# Designing a minibinder for a DUF2383 domain-containing protein

The target is a DUF2383 domain-containing protein from Flavobacteriia.

Target sequence: MDSKVKTEQYLNSILEKTYDAQRGYANASEVVENVDLKRWFAQQGAKRTRYAASITGEMKGMNESPEFDGSVKGDLHRSWMNIKAALSGNKDETVLEECLRGEQAAIEEYSEVLKHREELPQTVVSVLEAQKDEIQSTVNQIKRLEDVAAHIND

Starting binder: MSEMQRRLAALSSEEFERMIERHEANGPESLFDFAVLVAAVAAGDDPSAAARQYGISLEEAEARIRRGERRFLRYLQ

In silico complex, binder last:
């Protein structure tokens, strides 16, 4: 398979996760009750828009445009989170748990793509490594926010 | 709340992922049926809301929901 085609396939899989994350954070911002969490989730959504812009910037000169609408699986996770939150005694904690699952899945996708670093342009590798590190930092922040959300109701 | 709402909320994350995988293995139409079902349940058992979300007719949404429900119950076994 042509190296350019492989790069496009790898980046498209990351973009799908990135757009699903952007939509997930927008939905999370609407569902949570804590005002500071609403703001924090909106900021995370904006970050995912910037991640997508960096990735599409690396795809300049490639023939395939990324899928913009997100995925049916992403829709399923968002709707299911809303169902759980509606029945939950702690909506903020429920939403944070789902965001954690999604970000850990994103880190796994970045890691899988980065296993093929020798097939990728160095600029792509650098972008993906930086974004993965930021997502790991976000995971740590979610865990702290989850602890706070759990103890507020105690 | 509805019986379907309770069943969906009771799934663990692992069980929900497995449900997605089973629908996906049955084809893209089966996965979409499930998506329309879950969207309607999330909107308070509102097929019209799911229809608007996916740009399909109410009649199509109701048909997809019925199929999705039957498959979901079968897969719970």
């Amino acid at each position: 398979m042509d190296s350019k085609v492989k790069t496009e396939q790898y980046l498209n899989s990351i973009l799908e996760k990135t757009y699903d994350a952007q939509r997930g954070y927008a939905n999370a911002s609407e569902v949570v009750e804590n005002v500071d969490l609403k703001r924090w989730f909106a900021q995370q959504g904006a970050k995912r828009t910037r991640y997508a812009a960096s990735i599409t910037g690396e795809m300049k000169g490639m023939n395939e445009s990324p899928e913009f609408d997100g995925s049916v699986k992403g829709d399923l996770h968002r709707s299911w989170m809303n169902i759980k939150a509606a029945l939950s005694g702690n909506k903020d904690e429920t939403v944070l748990e789902e965001c954690l699952r999604g970000e850990q899945a994103a880190i796994e996708e970045y890691s899988e793509v980065l296993k093929h670093r020798e097939e990728l342009p160095q600029t792509v590798v650098s972008v993906l490594e930086a974004q993965k590190d930021e997502i790991q930092s976000t995971v740590n922040q979610i865990k702290r926010l989850e602890d706070v959300a759990a103890h507020i109701n105690d | 709340m509805s019986e379907m709402q309770r069943r969906l909320a009771a799934l663990s994350s692992e069980e929900f992922e497995r449900m997605i995988e089973r629908h996906e293995a049955n084809g893209p139409e089966s996965l979409f049926d499930f998506a329309v079902l879950v969207a309607a349940v999330a909107a308070g058992d509102d097929p019209s809301a799911a229809a608007r979300q996916y740009g399909i007719s109410l009649e199509e949404a109701e048909a997809r929901i019925r199929r999705g429900e039957r498959r979901f119950l079968r897969y719970l076994q």

All structures and outcomes here are computed predictions, and none has been confirmed by experiment.

## 1. What do Leu8Trp and Leu31Gln do to the starting binder?

Result: The pair is disfavored by the calculation, so the starting design remains the running best.

Binder Leu8 rests against target Ile83 and hydrogen-bonds through its backbone to target Trp80. Tryptophan loses both interactions and leans on Trp80 instead. Polar Gln31 keeps target Val72 but lets go of Leu76, and two salt bridges disappear elsewhere. Either change could be disturbing the fit against this hydrophobic surface.

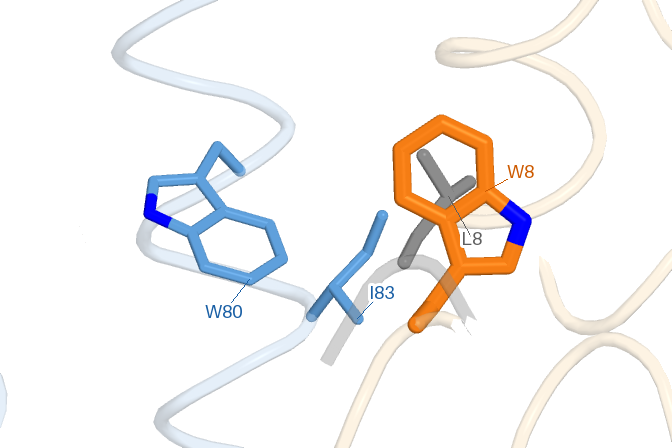
Leu8Trp beside target Trp80 and Ile83, with the old side chain gray, the new one orange and target residues blue. In every panel, a dashed line is a polar contact in that particular model; the text counts only contacts that most of the models share.

## 2. How do the shorter side chains of Ile20Val and Glu29Asp fare?

Result: Little difference is predicted, and neither is kept.

Valine gives up target His77 but still reaches Lys73 and Leu76, which may be enough. Binder position 29 has no lasting target contact with either acid.

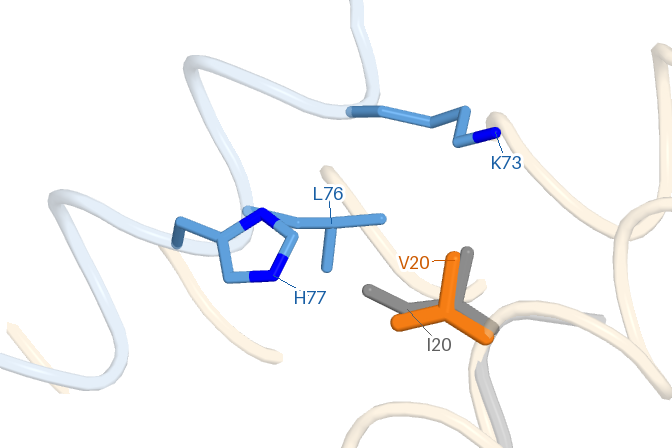
Ile20Val with target Lys73, Leu76 and His77.

## 3. What follows from Gln5Arg, Arg52Tyr and Gly55Asp?

Result: The calculation is indifferent, so the running best stands.

Binder Gln5 lies against target Leu87, whereas arginine only grazes that residue and Ile83. Positions 52 and 55, in the binder's fourth helix and the following loop, form no steady contacts before or after.

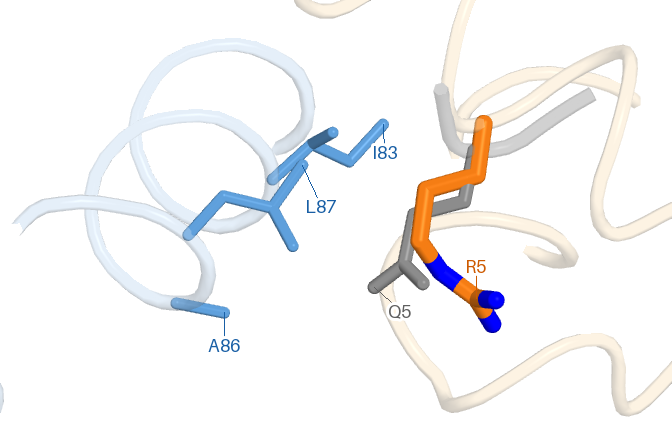
Gln5Arg near target Ile83, Ala86 and Leu87.

## 4. Do Phe16Leu, Glu17Asp and Tyr54Ile shift the balance?

Result: Together they are expected neither to help nor to hurt, and are set aside.

In the binder's second helix, Leu16 covers target Leu76, His77 and Trp80 as phenylalanine does. Asp17 preserves the hydrogen bond to target His77 and the salt bridge to Arg101. Binder Ile54 loses tyrosine's hold on target Asp75, perhaps offset by new backbone hydrogen bonds to target Lys84.

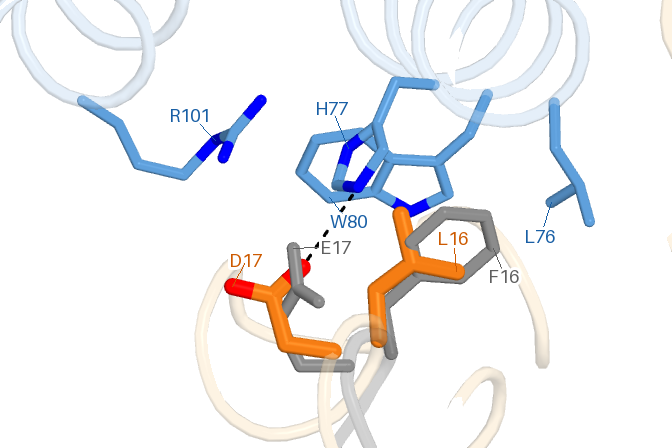
Phe16Leu and Glu17Asp with target Leu76, His77, Trp80 and Arg101.

## 5. What happens with Leu8Met and Ala42Asp?

Result: This candidate is predicted to stabilize the complex and becomes the running best.

Binder Met8 repeats leucine's contacts. In the third helix, Asp42 keeps alanine's packing against target Ser79 and Ile83 and adds hydrogen bonds to Ser79 and Asn82, whose hydroxyl and amide groups suit a carboxylate. The backbones of binder Ala9 and Leu11 also bond to target Lys84. These polar links are a plausible explanation, although neither change is tested alone.

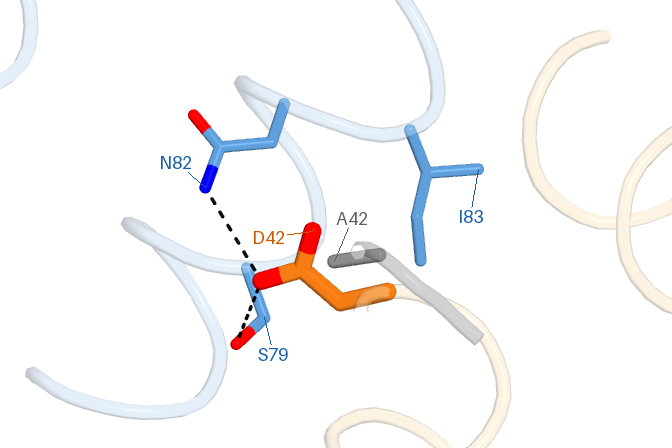
Ala42Asp beside target Ser79, Asn82 and Ile83.

## 6. How does the interface take Glu17Leu, Glu24Tyr and Ala35Ile?

Result: They are expected to hurt greatly and are dropped.

Binder Leu17 cannot reproduce glutamate's bonds to target His77 and Arg101, and Tyr24 loses the salt bridge to target Lys73. Removing two acids that face positive charges is a likely cost. Binder Ile35 adds contact with target Val72, but its bulk might also crowd target Leu76.

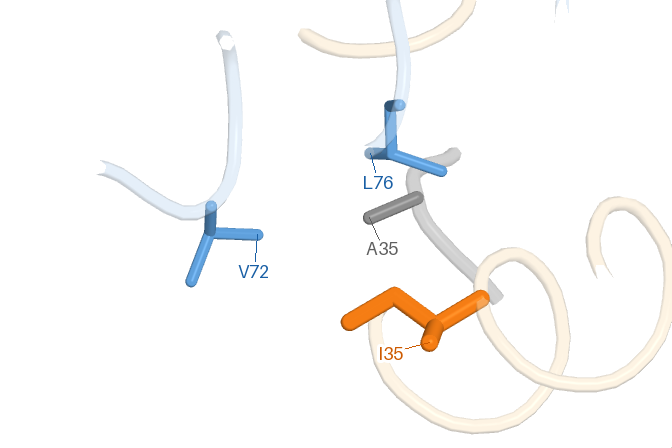
Ala35Ile with target Val72 and Leu76.

## 7. Where do Ala35Gly, Asp42Ala and Gln53Glu lead?

Result: The calculation disfavors the trio, leaving the running best in place.

Restoring binder Ala42 removes the hydrogen bonds to target Ser79 and Asn82, and the backbone bonds to target Lys84 vanish too. Gly35 has no methyl group to rest on target Leu76, while Glu53 puts a negative charge near target Asp75. Each could contribute.

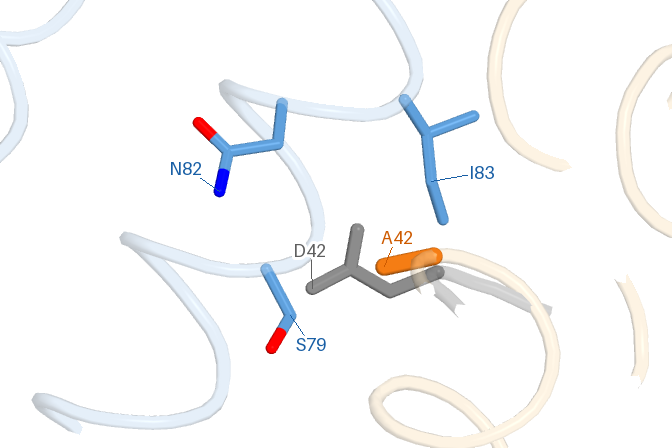
Asp42Ala near target Ser79, Asn82 and Ile83.

## 8. What is the effect of Met8Leu, Ser13Gly and Phe16Leu?

Result: The combination is favored by the calculation, and all three changes carry forward.

Binder Leu8 returns with the same contacts as methionine. Gly13 gives up serine's hydrogen bond to target Glu98, and Leu16 meets target His77 and Trp80 where phenylalanine meets Leu76 and Trp80. Binder Leu11 and Val38 now reach Trp80 as well, so smaller side chains may let the binder settle around that ring. Phe16Leu also appears in neutral candidate 4, a reason not to credit it alone.

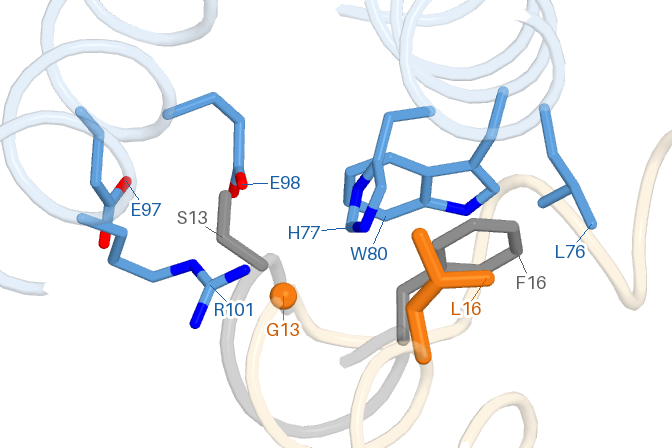
Ser13Gly and Phe16Leu with target Leu76, His77, Trp80, Glu98 and Arg101.

## 9. How do Glu21Asp, Asn26Leu and Phe32Leu compare?

Result: Predicted stability is about the same, and the changes are not adopted.

Binder positions 21 and 26 have no regular partner on the target in either form. Leu32 loses phenylalanine's contact with target Val72, which appears dispensable here.

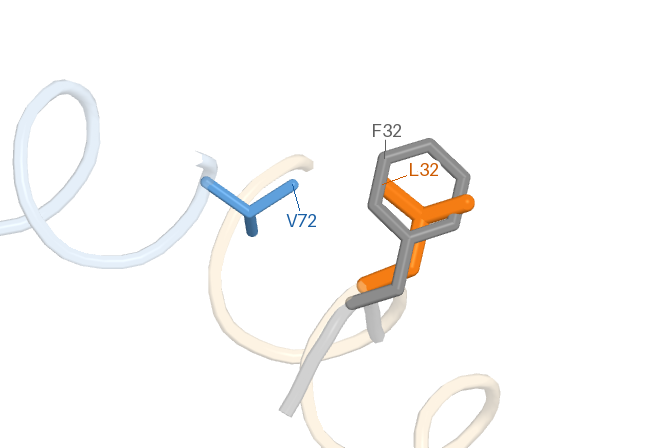
Phe32Leu beside target Val72.

## 10. What comes of Ser12Met, Leu16Ile and Phe32Lys?

Result: The set is predicted to destabilize the complex and is discarded.

Binder Ile16 keeps target Trp80 but loses His77, and Leu11 slips off Trp80. Isoleucine branches closer to the backbone than leucine and may fit less well. Lys32 loses target Val72, as leucine does in neutral candidate 9, but also introduces a charge. Binder position 12 only brushes Trp80 either way.

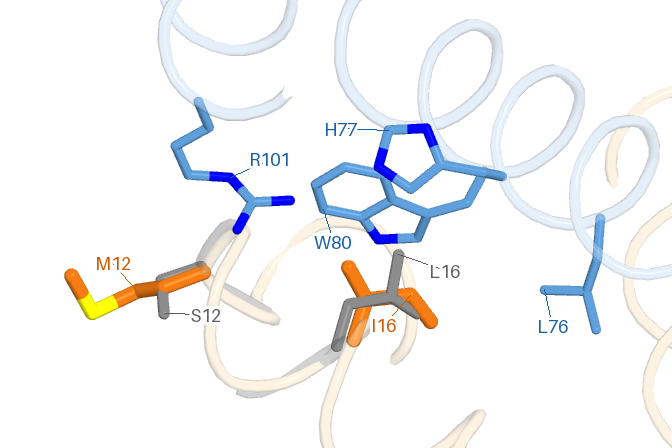
Leu16Ile and Ser12Met with target Leu76, His77, Trp80 and Arg101.

## 11. What do Arg7Lys, Asp46Ser and Leu76Gln bring?

Result: No real effect is expected, so the running best stays.

None of these positions holds a target contact before or after, which fits the outcome. The Leu76 changed here belongs to the binder's fifth helix and is distinct from target Leu76.

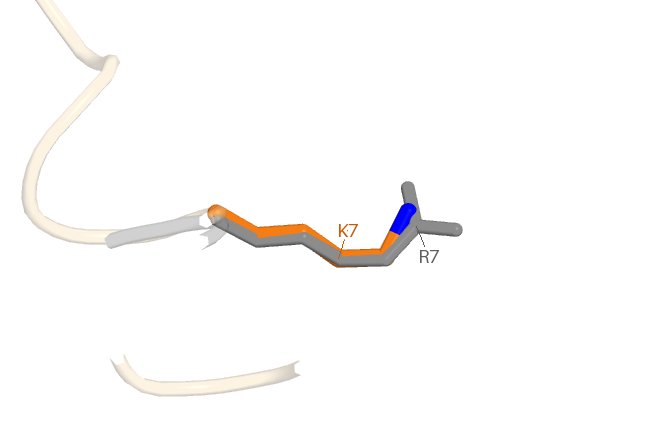
Arg7Lys, with no target residue near enough to draw.

## 12. How do Ala9Trp, Ala35Lys and Val41Ile turn out?

Result: This candidate is strongly disfavored by the calculation and goes no further.

In the running best, binder Ala9, Ala35 and Val41 sit against target Leu87, Leu76 and Ile83, respectively. All three side chains grow, and one brings charge to a hydrophobic contact. Crowding is plausible, but the altered binder cannot be placed reliably on the target, so its contacts are unknown.

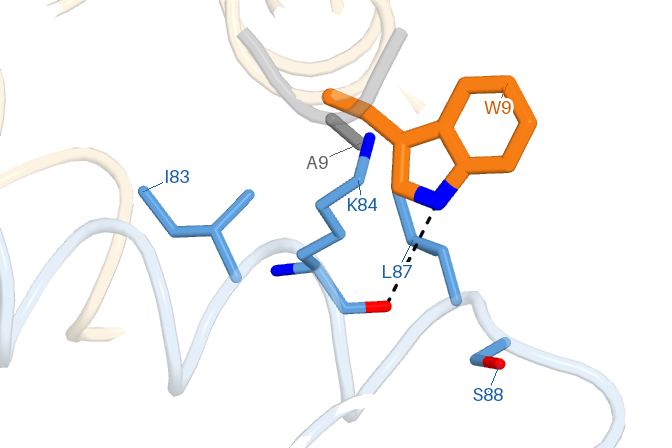
Ala9Trp with target Ile83, Lys84, Leu87 and Ser88.

## 13. What about Leu11Trp, Leu16Glu and Tyr54His?

Result: These changes are expected to hurt, and none is retained.

Binder Trp11 and His54 preserve their predecessors' contacts. Glu16 leaves target His77 and forms salt bridges with Lys84 and Arg101, but also approaches the negative charge of target Glu98. That repulsion, plus the cost of placing an acid against target Trp80, may outweigh the bridges. Binder Ala9 also loses its backbone bond to Lys84.

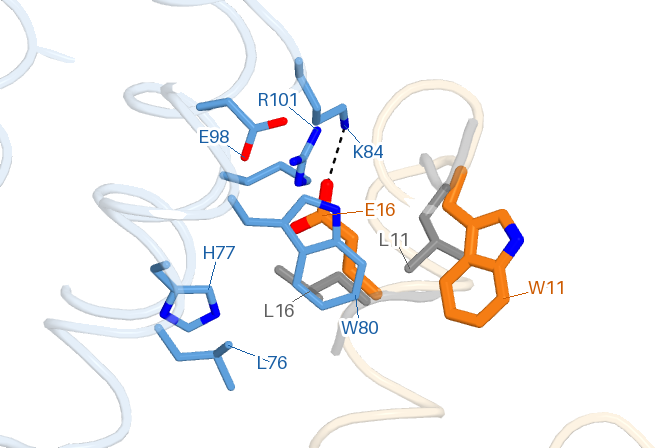
Leu16Glu and Leu11Trp among target His77, Trp80, Lys84, Glu98 and Arg101.

## 14. How do binder changes Asp46Ser and Leu76Gln behave as a pair?

Result: The calculation shows no preference, and the running best holds.

Both positions again lack steady target contacts. Candidate 11 differs only by Arg7Lys, so that change looks neutral too.

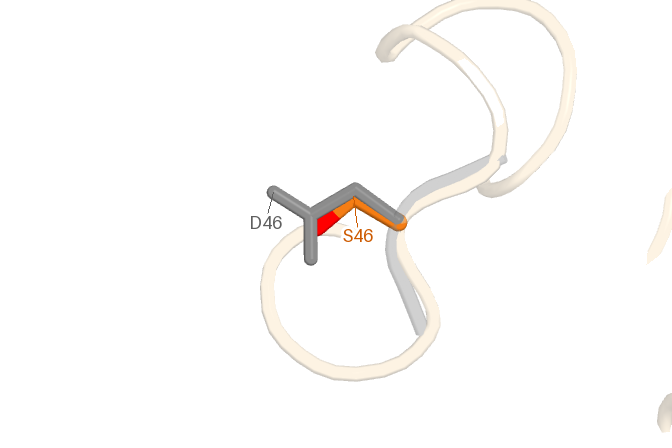
Asp46Ser, with no target residue within drawing distance.

## 15. What happens with Leu8Tyr, Glu17Ser and Phe34Tyr?

Result: They are predicted to destabilize the complex severely and are rejected.

Binder Ser17 scarcely reaches target His77 and loses the salt bridge to Arg101. Tyr8 trades the backbone bond to target Trp80 for a hydrogen bond to the backbone of target Leu76. Meanwhile binder Gln5 and Ala9 come off target Leu87, suggesting that the larger ring displaces the first helix. Tyr34 keeps phenylalanine's contact with target Leu76.

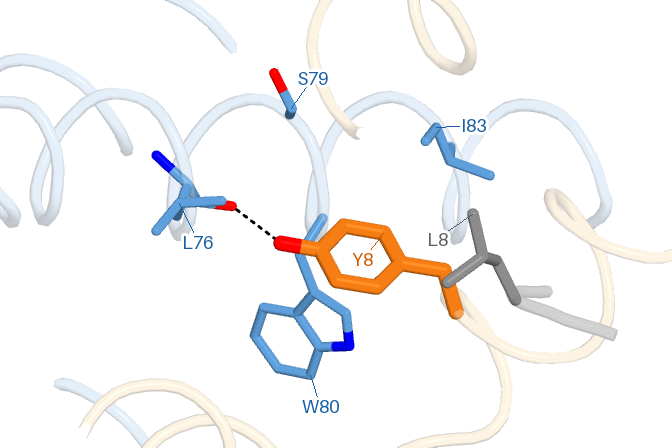
Leu8Tyr beside target Leu76, Ser79, Trp80 and Ile83.

## 16. How do Met1Pro, Tyr54Phe and Glu62Arg fare?

Result: The three are expected to help, and they join the running best.

Binder Pro1 lies on target Leu87 as methionine does, Phe54 meets target Asp75 as tyrosine does, and position 62 has no steady target partner. The contacts do not explain the gain.

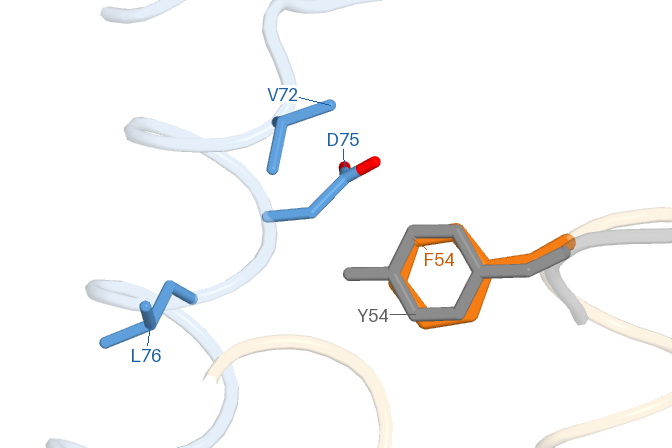
Tyr54Phe near target Val72, Asp75 and Leu76.

## 17. What follows from Leu16Met, Phe34Tyr and Asp42Lys?

Result: The calculation disfavors this candidate, so it is left behind.

Binder Lys42 still lies against target Ser79, Asn82 and Ile83, but without aspartate's hydrogen bonds. Met16 loses target His77, and Tyr34 adds a polar hydroxyl to a ring that sits on hydrophobic target Leu76. Any of the three could be responsible.

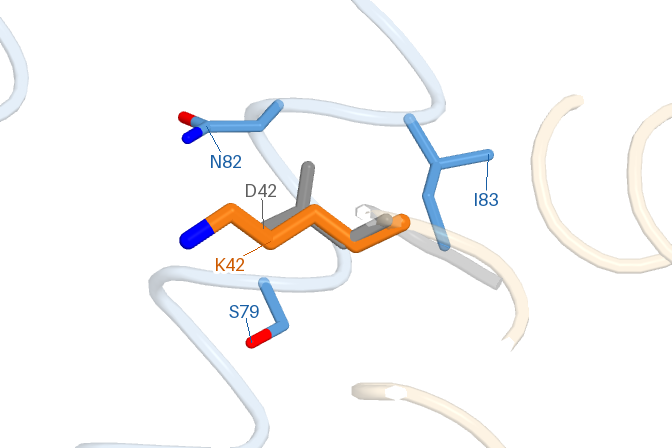
Asp42Lys with target Ser79, Asn82 and Ile83.

## 18. Where do Gly13His and Ile20Trp take the design?

Result: The pair is predicted to destabilize the complex and is not kept.

Binder His13 gains contact with target His77 and Arg101 and a hydrogen bond to Glu98. Trp20 touches target Lys73 and Leu76, like isoleucine, but binder Val38 loses Leu76. The added bulk may loosen nearby packing by more than the new contacts repay.

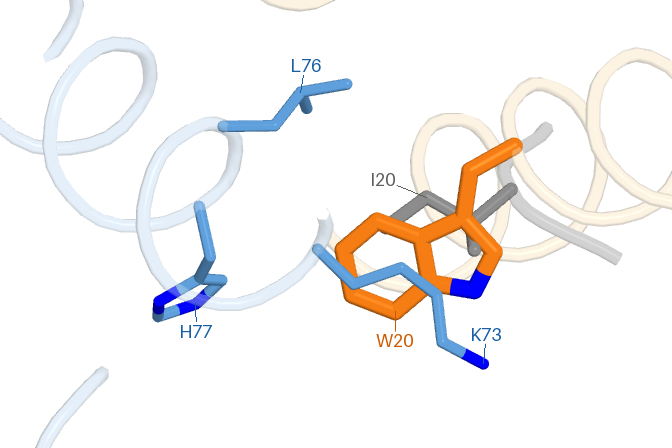
Ile20Trp beside target Lys73, Leu76 and His77.

## 19. What is the effect of Gln5Arg, Ala10Ser and Asp42Lys?

Result: The prediction is roughly a tie, and the running best is unchanged.

Binder Lys42 again forfeits the hydrogen bonds to target Ser79 and Asn82. Arg5 makes fuller contact with target Leu87, Ser10 only skims target Lys84, and binder Glu17 replaces Glu24 as the salt-bridge partner of target Lys73. Either something here compensates, or aspartate's bonds matter less than candidates 5 and 7 suggest.

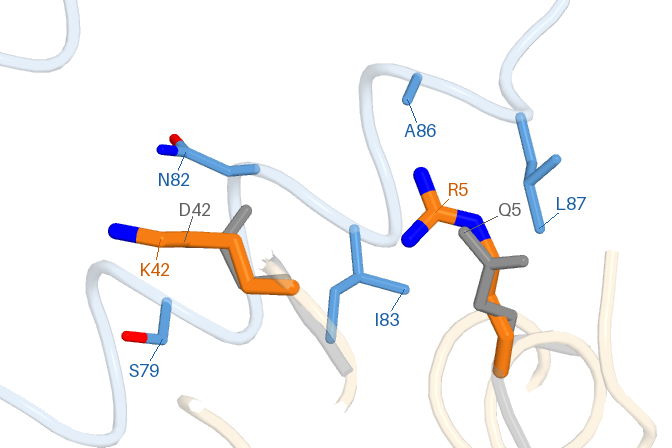
Asp42Lys and Gln5Arg with target Ser79, Asn82, Ile83, Ala86 and Leu87.

## What the target wants from a binder

The overall best is candidate 16, strongly favored by the calculation over the start and with a confidently predicted interface. It carries Met1Pro, Ser13Gly, Phe16Leu, Ala42Asp, Tyr54Phe and Glu62Arg.

Final binder: PSEMQRRLAALSGEELERMIERHEANGPESLFDFAVLVAAVDAGDDPSAAARQFGISLEEARARIRRGERRFLRYLQ

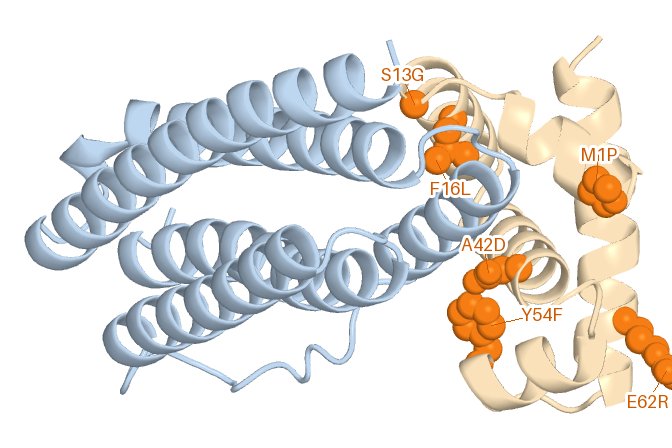
The final complex, with the target pale blue, the binder pale orange and side chains that differ from the start as orange spheres.

The predictions favor a close hydrophobic fit along target Val72, Leu76, Trp80, Ile83 and Leu87. The binder supplies it with medium-sized side chains at Leu8, Leu16 and Ile20, supported by Leu31, Phe34, Val38 and Val41. Small residues are favored at binder positions 9, 13 and 35, and the backbones of Ala9 and Leu11 bond to target Lys84.

Around that strip, the predictions favor matched polar partners. Binder Asp42 bonds to target Ser79 and Asn82, though lysine is tolerated in one combination, and binder Glu24 pairs with target Lys73. An acid at binder position 17 also looks worth keeping: both candidates that remove it are strongly disfavored, although it is not among the final model's contacts.

Disfavored candidates carry aromatic rings at binder position 8, tryptophan at 9 or 20, isoleucine, methionine or glutamate at 16, tyrosine at 34, replacements for Ala35, or new acids near target Asp75 and Glu98. Because these changes always arrive with others, each is a suspect to avoid rather than a proven cause.